Interviewer: A proline sits amid the mostly helical site on this target, a DUF1330 domain-containing protein, and the binder is an antibody Fv.

The target sequence is: MAAYVISEVEILNQTLADEYRRLAEASIHRYGGRYVVRGAQPEPVEGAWPPGRRLVIVEFPDMDRAKEWYASPEYAEALKMRQSALDRRLLFAEGLPE

The starting design is: VH: QVQLQESGPGLVKPSETLSLTCTVSGFSIDFAYIHWVRQAPGKGLEWLGVIIGDGFPLYNTPFTSRLTISVDTSKNQFSLKLSSVTAADTAVYYCARLWDYAFDHWGQGTLVTVSS VL: EIVLTQSPDFQSVTPKEKVTITCRASQSVDNKLHWYQQKPDQSPKLLIKHASQLHSGIPSRFSGSGSGTDFTLTINSLEAEDAATYYCQQNLRFPFTFGQGTKLEIK

Designer: All structures and effects here are computed by a prediction model, not measured, so real binding may differ. H: and L: mark the antibody's heavy and light chains, each numbered sequentially, and target residues, like that proline, Pro73, have no prefix.

Interviewer: What does H:W99H, in CDR-H3, do?

Designer: It is predicted to impair binding. H:Trp99 rests against Lys80, while with histidine the antibody has no reliable placement. The broad indole probably covers the lysine's hydrocarbon stem better than a small, polar ring can.

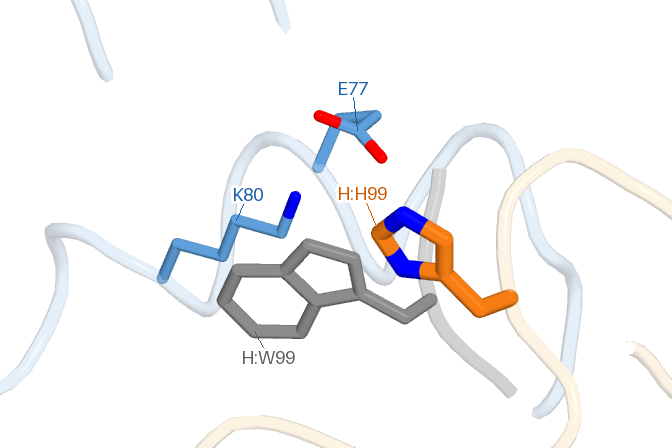
H:W99H, with the old side chain in gray, the new in orange, and target residues Glu77 and Lys80 in blue. Only one of the repeated predictions is pictured each time, with dashes for its possible hydrogen bonds; a bond that most other predictions lack is treated as absent in the text.

Interviewer: And H:Y101E in CDR-H3 with L:F94K in CDR-L3?

Designer: That pair is expected to hurt badly. H:Tyr101 lies across Pro73, Glu74 and Glu77, and L:Phe94 meets Glu68 and Ala71. The variant has no dependable modelled complex. Two rings are lost and an acid is placed by two target glutamates, but the effects cannot be separated.

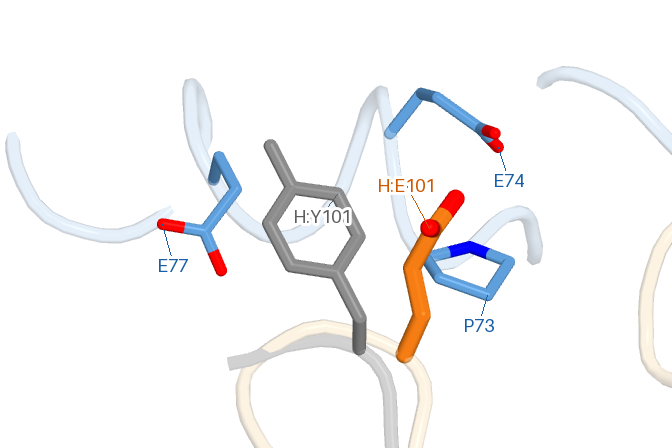
H:Y101E laid onto the earlier pose, beside Pro73, Glu74 and Glu77.

Interviewer: What about H:Y101A with L:F94Y?

Designer: Binding is predicted to be greatly impaired, and the antibody's position is uncertain. Neither change adds charge, so I suspect the lost ring over Pro73, though the new light-chain hydroxyl could contribute.

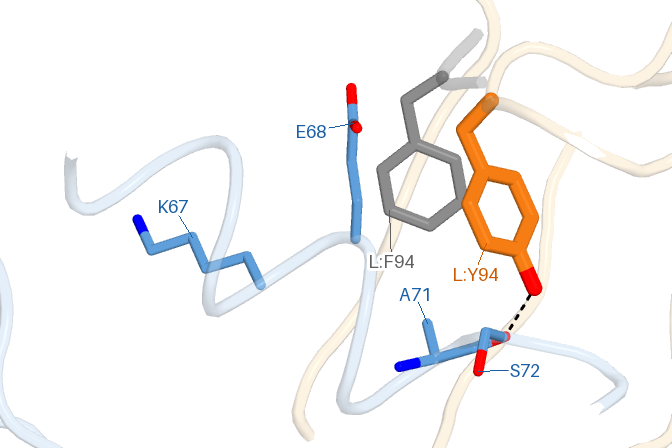
L:F94Y with Lys67, Glu68, Ala71 and Ser72.

Interviewer: How does H:L98W fare in CDR-H3?

Designer: It is expected to hurt a great deal. H:Leu98 sits against Pro73, and the tryptophan design has no trustworthy arrangement on the target. The space beside the rigid proline may be too tight for a double ring.

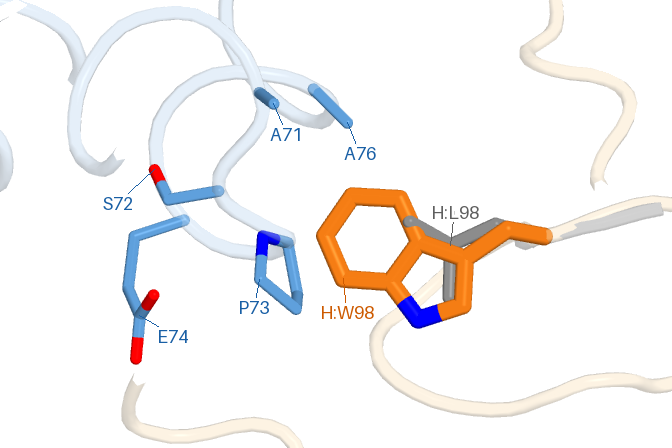
H:L98W superimposed on the earlier pose, near Ala71, Pro73 and Ala76.

Interviewer: Suppose H:I52M in CDR-H2 comes with H:D100R in CDR-H3.

Designer: Together they are predicted to impair binding severely. H:Ile52 touches Tyr70 and Ala71, while H:Asp100 forms a salt bridge with Lys80 despite lying near Glu77. Arginine might suit that glutamate but repel the lysine. The modelled complex is unreliable, and neither change can be singled out.

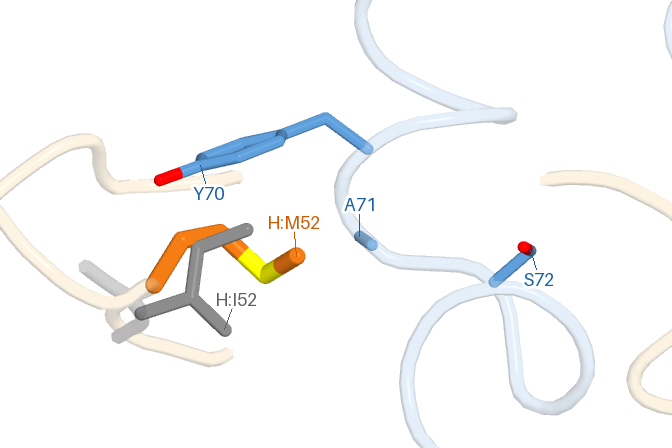
H:I52M laid onto the earlier pose, with Tyr70, Ala71 and Ser72.

Interviewer: What happens with L:L92F, in CDR-L3?

Designer: This is predicted to improve binding, and it replaces the start as the working design. Leucine only grazes Tyr31, whereas L:Phe92 lies against Arg30 and hydrogen-bonds to it through its own backbone, which may anchor the loop. Elsewhere, L:Phe94 gains Ser72, H:Leu58 shifts from Lys67 to Glu68, H:Phe31 leaves Lys80, and L:Lys32 no longer sits near the like-charged Arg30.

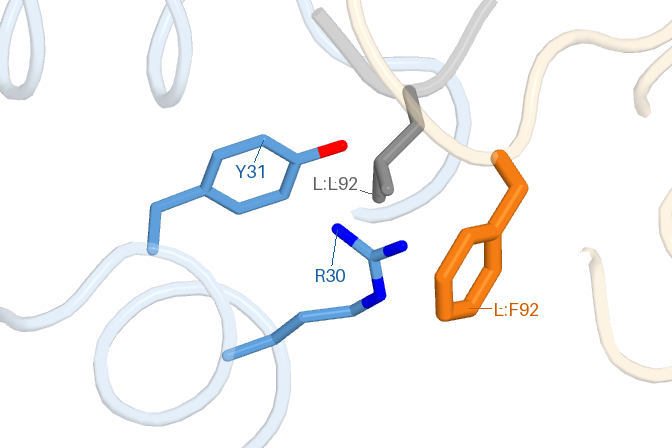
L:L92F beside Arg30 and Tyr31.

Interviewer: And H:F31G, in CDR-H1?

Designer: It is expected to help, and is carried forward. H:Phe31 touches Leu79, Arg82 and Gln83, while glycine hardly reaches Leu79. The contacts don't explain the gain, though less bulk or a more flexible backbone might let the loop settle.

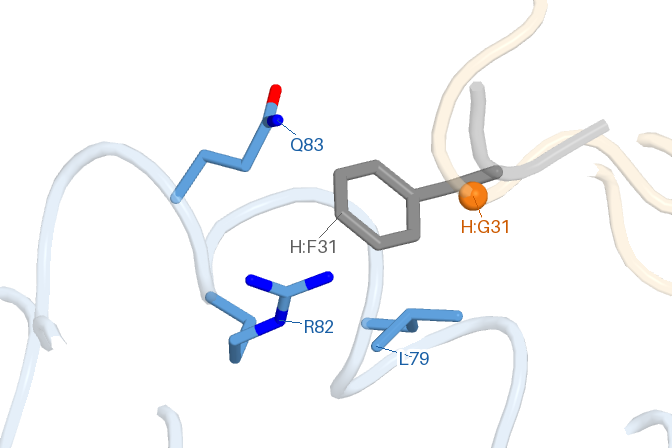
H:F31G with Leu79, Arg82 and Gln83.

Interviewer: What does H:L98I do?

Designer: It is predicted to impair binding sharply. Leucine's contact with Pro73 disappears, and nothing consistent replaces it. Isoleucine matches leucine in size but branches closer to the backbone. Taken with the tryptophan result, that suggests this position depends on shape.

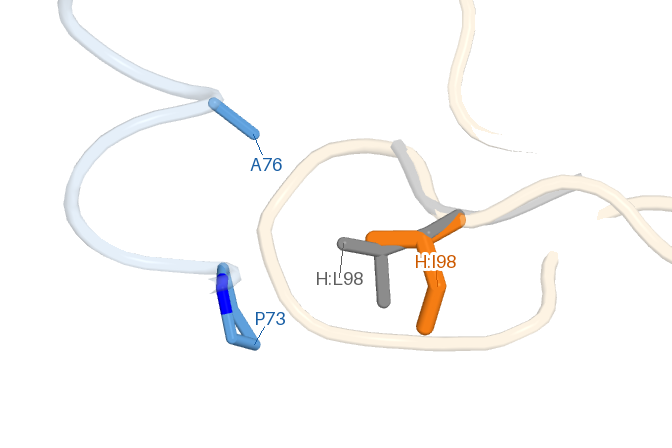
H:L98I near Pro73 and Ala76.

Interviewer: How about L:F94M?

Designer: Predicted binding is about the same, so phenylalanine stays. The ring touches Glu68, Ala71 and Ser72; methionine keeps the first two and adds a backbone hydrogen bond to Glu68. A flexible hydrophobic chain seems an adequate substitute.

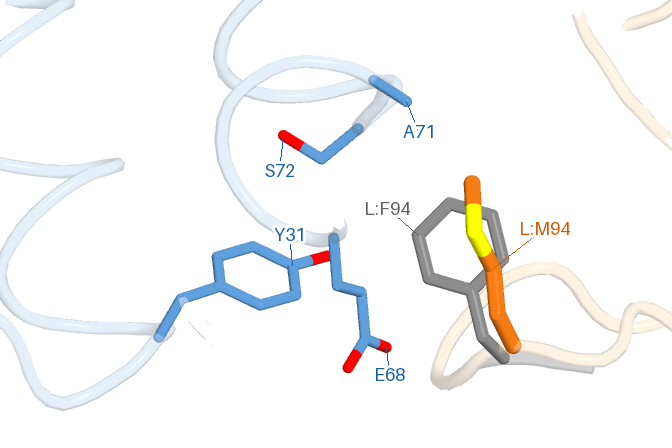
L:F94M among Tyr31, Glu68, Ala71 and Ser72.

Interviewer: What of H:D30S in CDR-H1 with H:D54N in CDR-H2?

Designer: The pair is expected to help, and both join the working design. H:Asp30 has a salt bridge to Arg82 and a hydrogen bond to Gln83, whereas serine merely brushes Gln83. H:Asp54 scarcely meets Arg82, but asparagine, whose amide can donate as well as accept, hydrogen-bonds to Tyr70. That may outweigh the losses, although neither change is isolated.

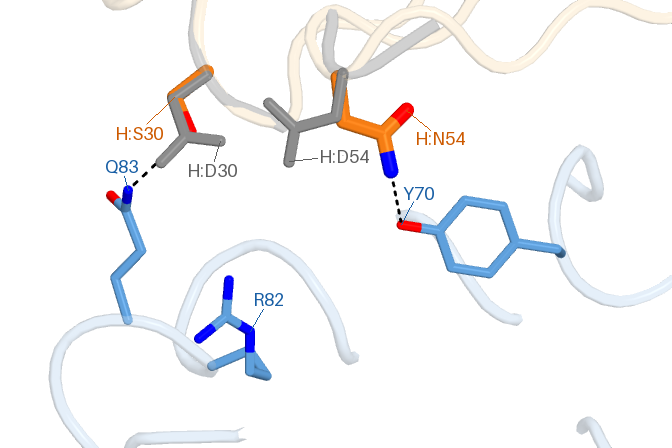
H:D30S and H:D54N with Tyr70, Arg82 and Gln83.

Interviewer: And H:Y101S with L:F94Y?

Designer: They are predicted to impair binding. Serine only skims Pro73 and Glu77, which H:Tyr101 covers along with Glu74. L:Tyr94 keeps Glu68 and Ala71 and adds a hydrogen bond to the Ala71 backbone, while L:Lys32 gains a salt bridge to Glu74, apparently too little to compensate.

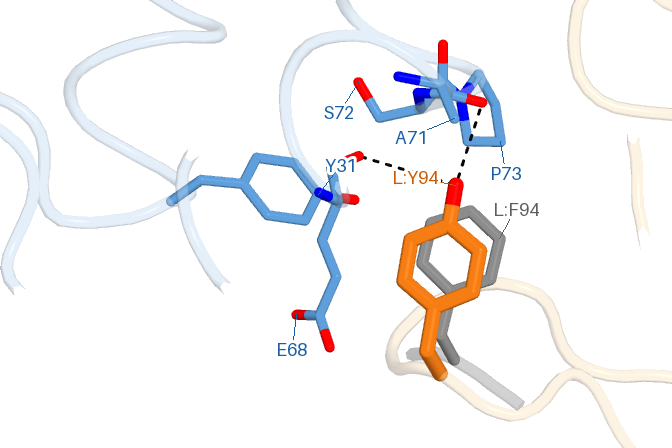
L:F94Y beside Tyr31, Glu68, Ala71, Ser72 and Pro73.

Interviewer: What if H:Y101S comes with H:Y33W, in CDR-H1?

Designer: That design is expected to hurt binding heavily. H:Tyr33 hydrogen-bonds to the Tyr70 backbone and nestles against Ala71, Ala76 and Leu79. Tryptophan touches Tyr70, Ala71 and Leu79 but lacks that bond, and H:Asn54 loses its bond to Tyr70 too. H:Ser101 again makes little contact, so both changes may contribute.

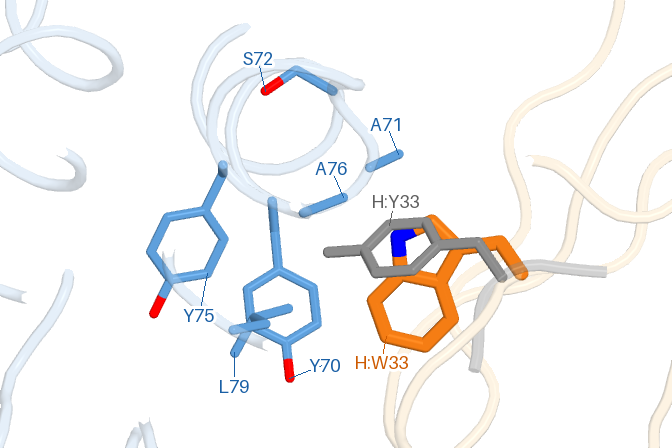
H:Y33W with Tyr70, Ala71, Ala76 and Leu79.

Interviewer: What does L:F92A do?

Designer: It leaves predicted binding essentially unchanged, so L:Phe92 stays. Alanine loses the ring's contact with Arg30 but keeps the backbone hydrogen bond, and L:Asp30 gains a salt bridge to Arg30. That backbone bond, absent with leucine, may matter more than the ring.

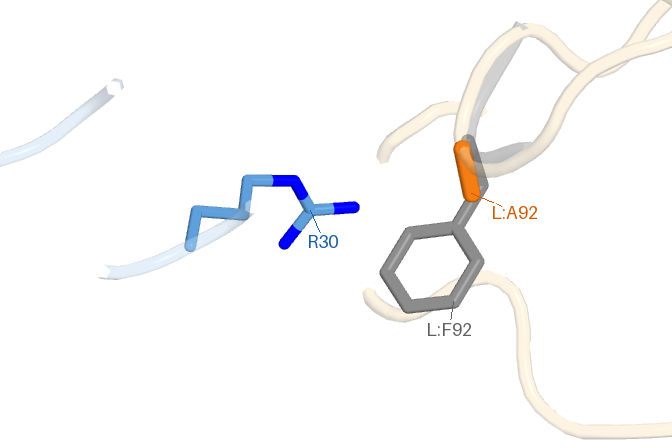
L:F92A beside Arg30.

Interviewer: How about H:L98E with L:F96L, the latter in CDR-L3?

Designer: They are predicted to impair binding greatly. H:Leu98 and L:Phe96 both press on Pro73, one from each chain, and the variant cannot be placed confidently. Putting charge against the nonpolar proline while shrinking another of its partners plausibly spoils the pocket.

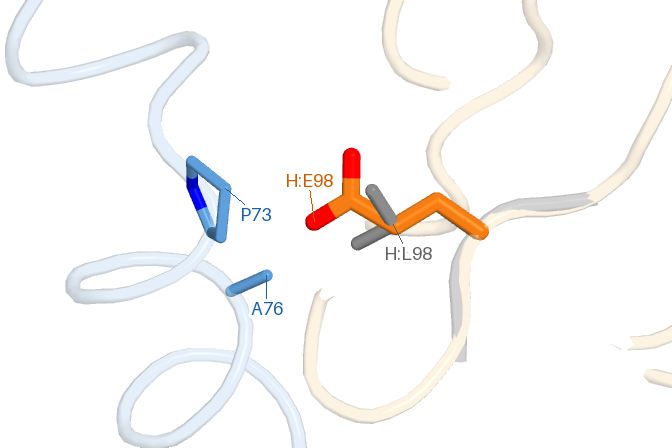
H:L98E overlaid on the earlier pose, near Pro73 and Ala76.

Interviewer: And L:F96Y alone?

Designer: That is expected to hurt. Phenylalanine sits against Pro73, but tyrosine makes only glancing contact with Ala71, Ser72 and Pro73, and H:Asn54 loses its bond to Tyr70. The added hydroxyl probably fits this nonpolar spot poorly and nudges the interface.

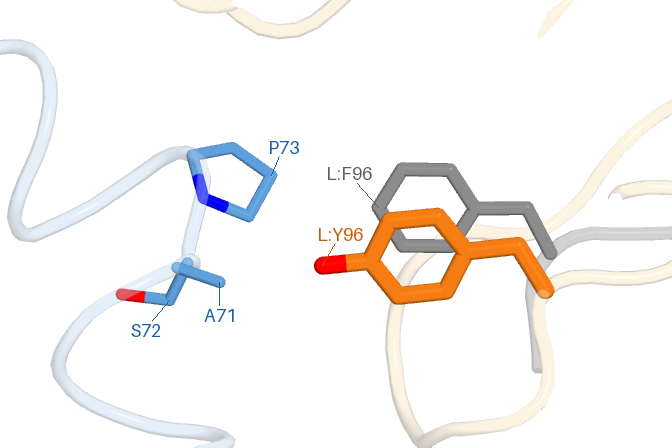
L:F96Y with Ala71, Ser72 and Pro73.

Interviewer: What do H:Y33R and H:Y101R do together?

Designer: Binding is predicted to be severely impaired. H:Tyr33 holds the Tyr70 backbone and H:Tyr101 covers Pro73; with arginines, no convincing complex emerges. Positive charge near Glu74 and Glu77 seems unable to make up for losing both rings.

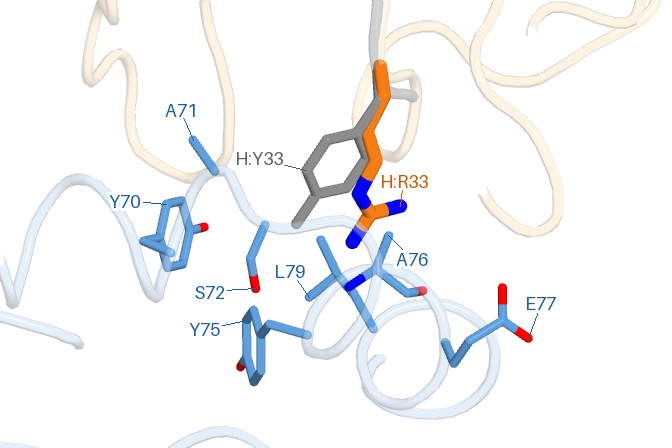
H:Y33R laid onto the earlier pose, near Tyr70, Ala71, Ala76 and Leu79.

Interviewer: What about H:N54D with H:Y101L?

Designer: This is expected to hurt a lot. It replaces the asparagine bonded to Tyr70 and the ring over Pro73, leaving the binding geometry uncertain. Leucine may substitute poorly for a flat ring, but the restored aspartate could share the blame.

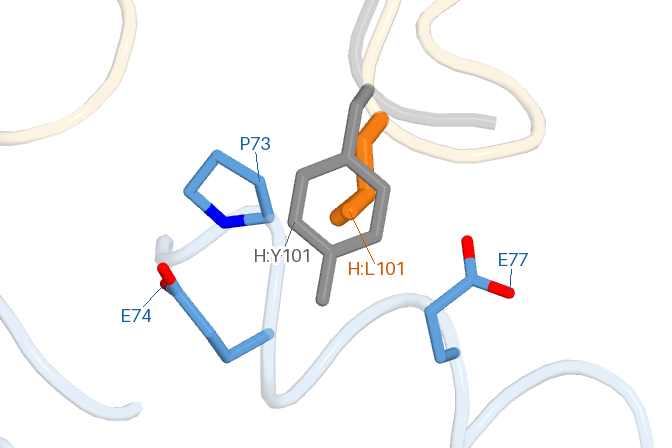
H:Y101L beside Pro73, Glu74 and Glu77.

Interviewer: And L:F94W?

Designer: It is predicted to impair binding strongly. Tryptophan holds Glu68 but gives up phenylalanine's contacts with Ala71 and Ser72. L:Arg93 gains a salt bridge to Glu68, while H:Asn54 loses its bond to Tyr70. Since methionine is tolerated, the indole is probably too bulky.

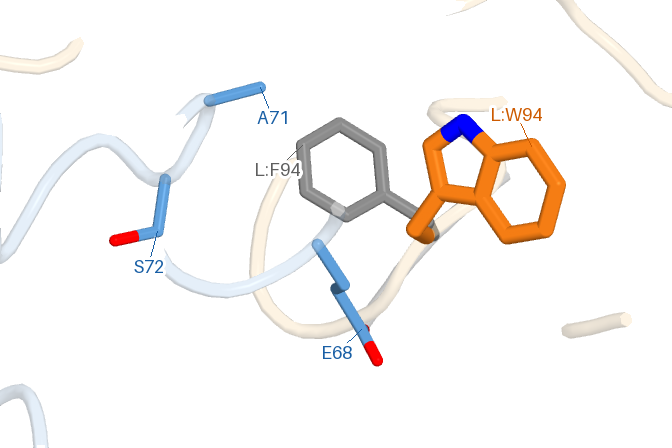
L:F94W with Glu68, Ala71 and Ser72.

Interviewer: Which design ranks highest overall?

Designer: The one carrying L:L92F, H:F31G, H:D30S and H:D54N, together predicted to improve binding greatly over the start, with a confidently modelled interface. Its sequence is: VH: QVQLQESGPGLVKPSETLSLTCTVSGFSISGAYIHWVRQAPGKGLEWLGVIIGNGFPLYNTPFTSRLTISVDTSKNQFSLKLSSVTAADTAVYYCARLWDYAFDHWGQGTLVTVSS VL: EIVLTQSPDFQSVTPKEKVTITCRASQSVDNKLHWYQQKPDQSPKLLIKHASQLHSGIPSRFSGSGSGTDFTLTINSLEAEDAATYYCQQNFRFPFTFGQGTKLEIK

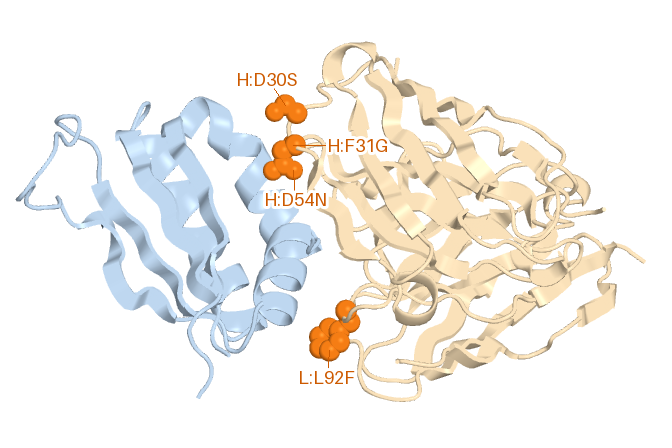
The final complex, target pale blue and binder pale orange, with side chains that differ from the start as orange spheres.

Interviewer: So what does this target want from a binder?

Designer: The predictions favor a snug, largely nonpolar enclosure for Pro73, made mainly by H:Leu98, H:Tyr101 and L:Phe96. Around it they favor H:Tyr33 and H:Asn54 hydrogen-bonding to Tyr70, H:Trp99 and H:Asp100 meeting Lys80, phenylalanine or methionine at L:94, and a backbone bond from L:92 to Arg30, with small, neutral residues at H:30 and H:31. They disfavor extra bulk, charge or altered branching beside the proline, tryptophan at L:94, and designs that replace H:Tyr101, though that residue is never changed alone.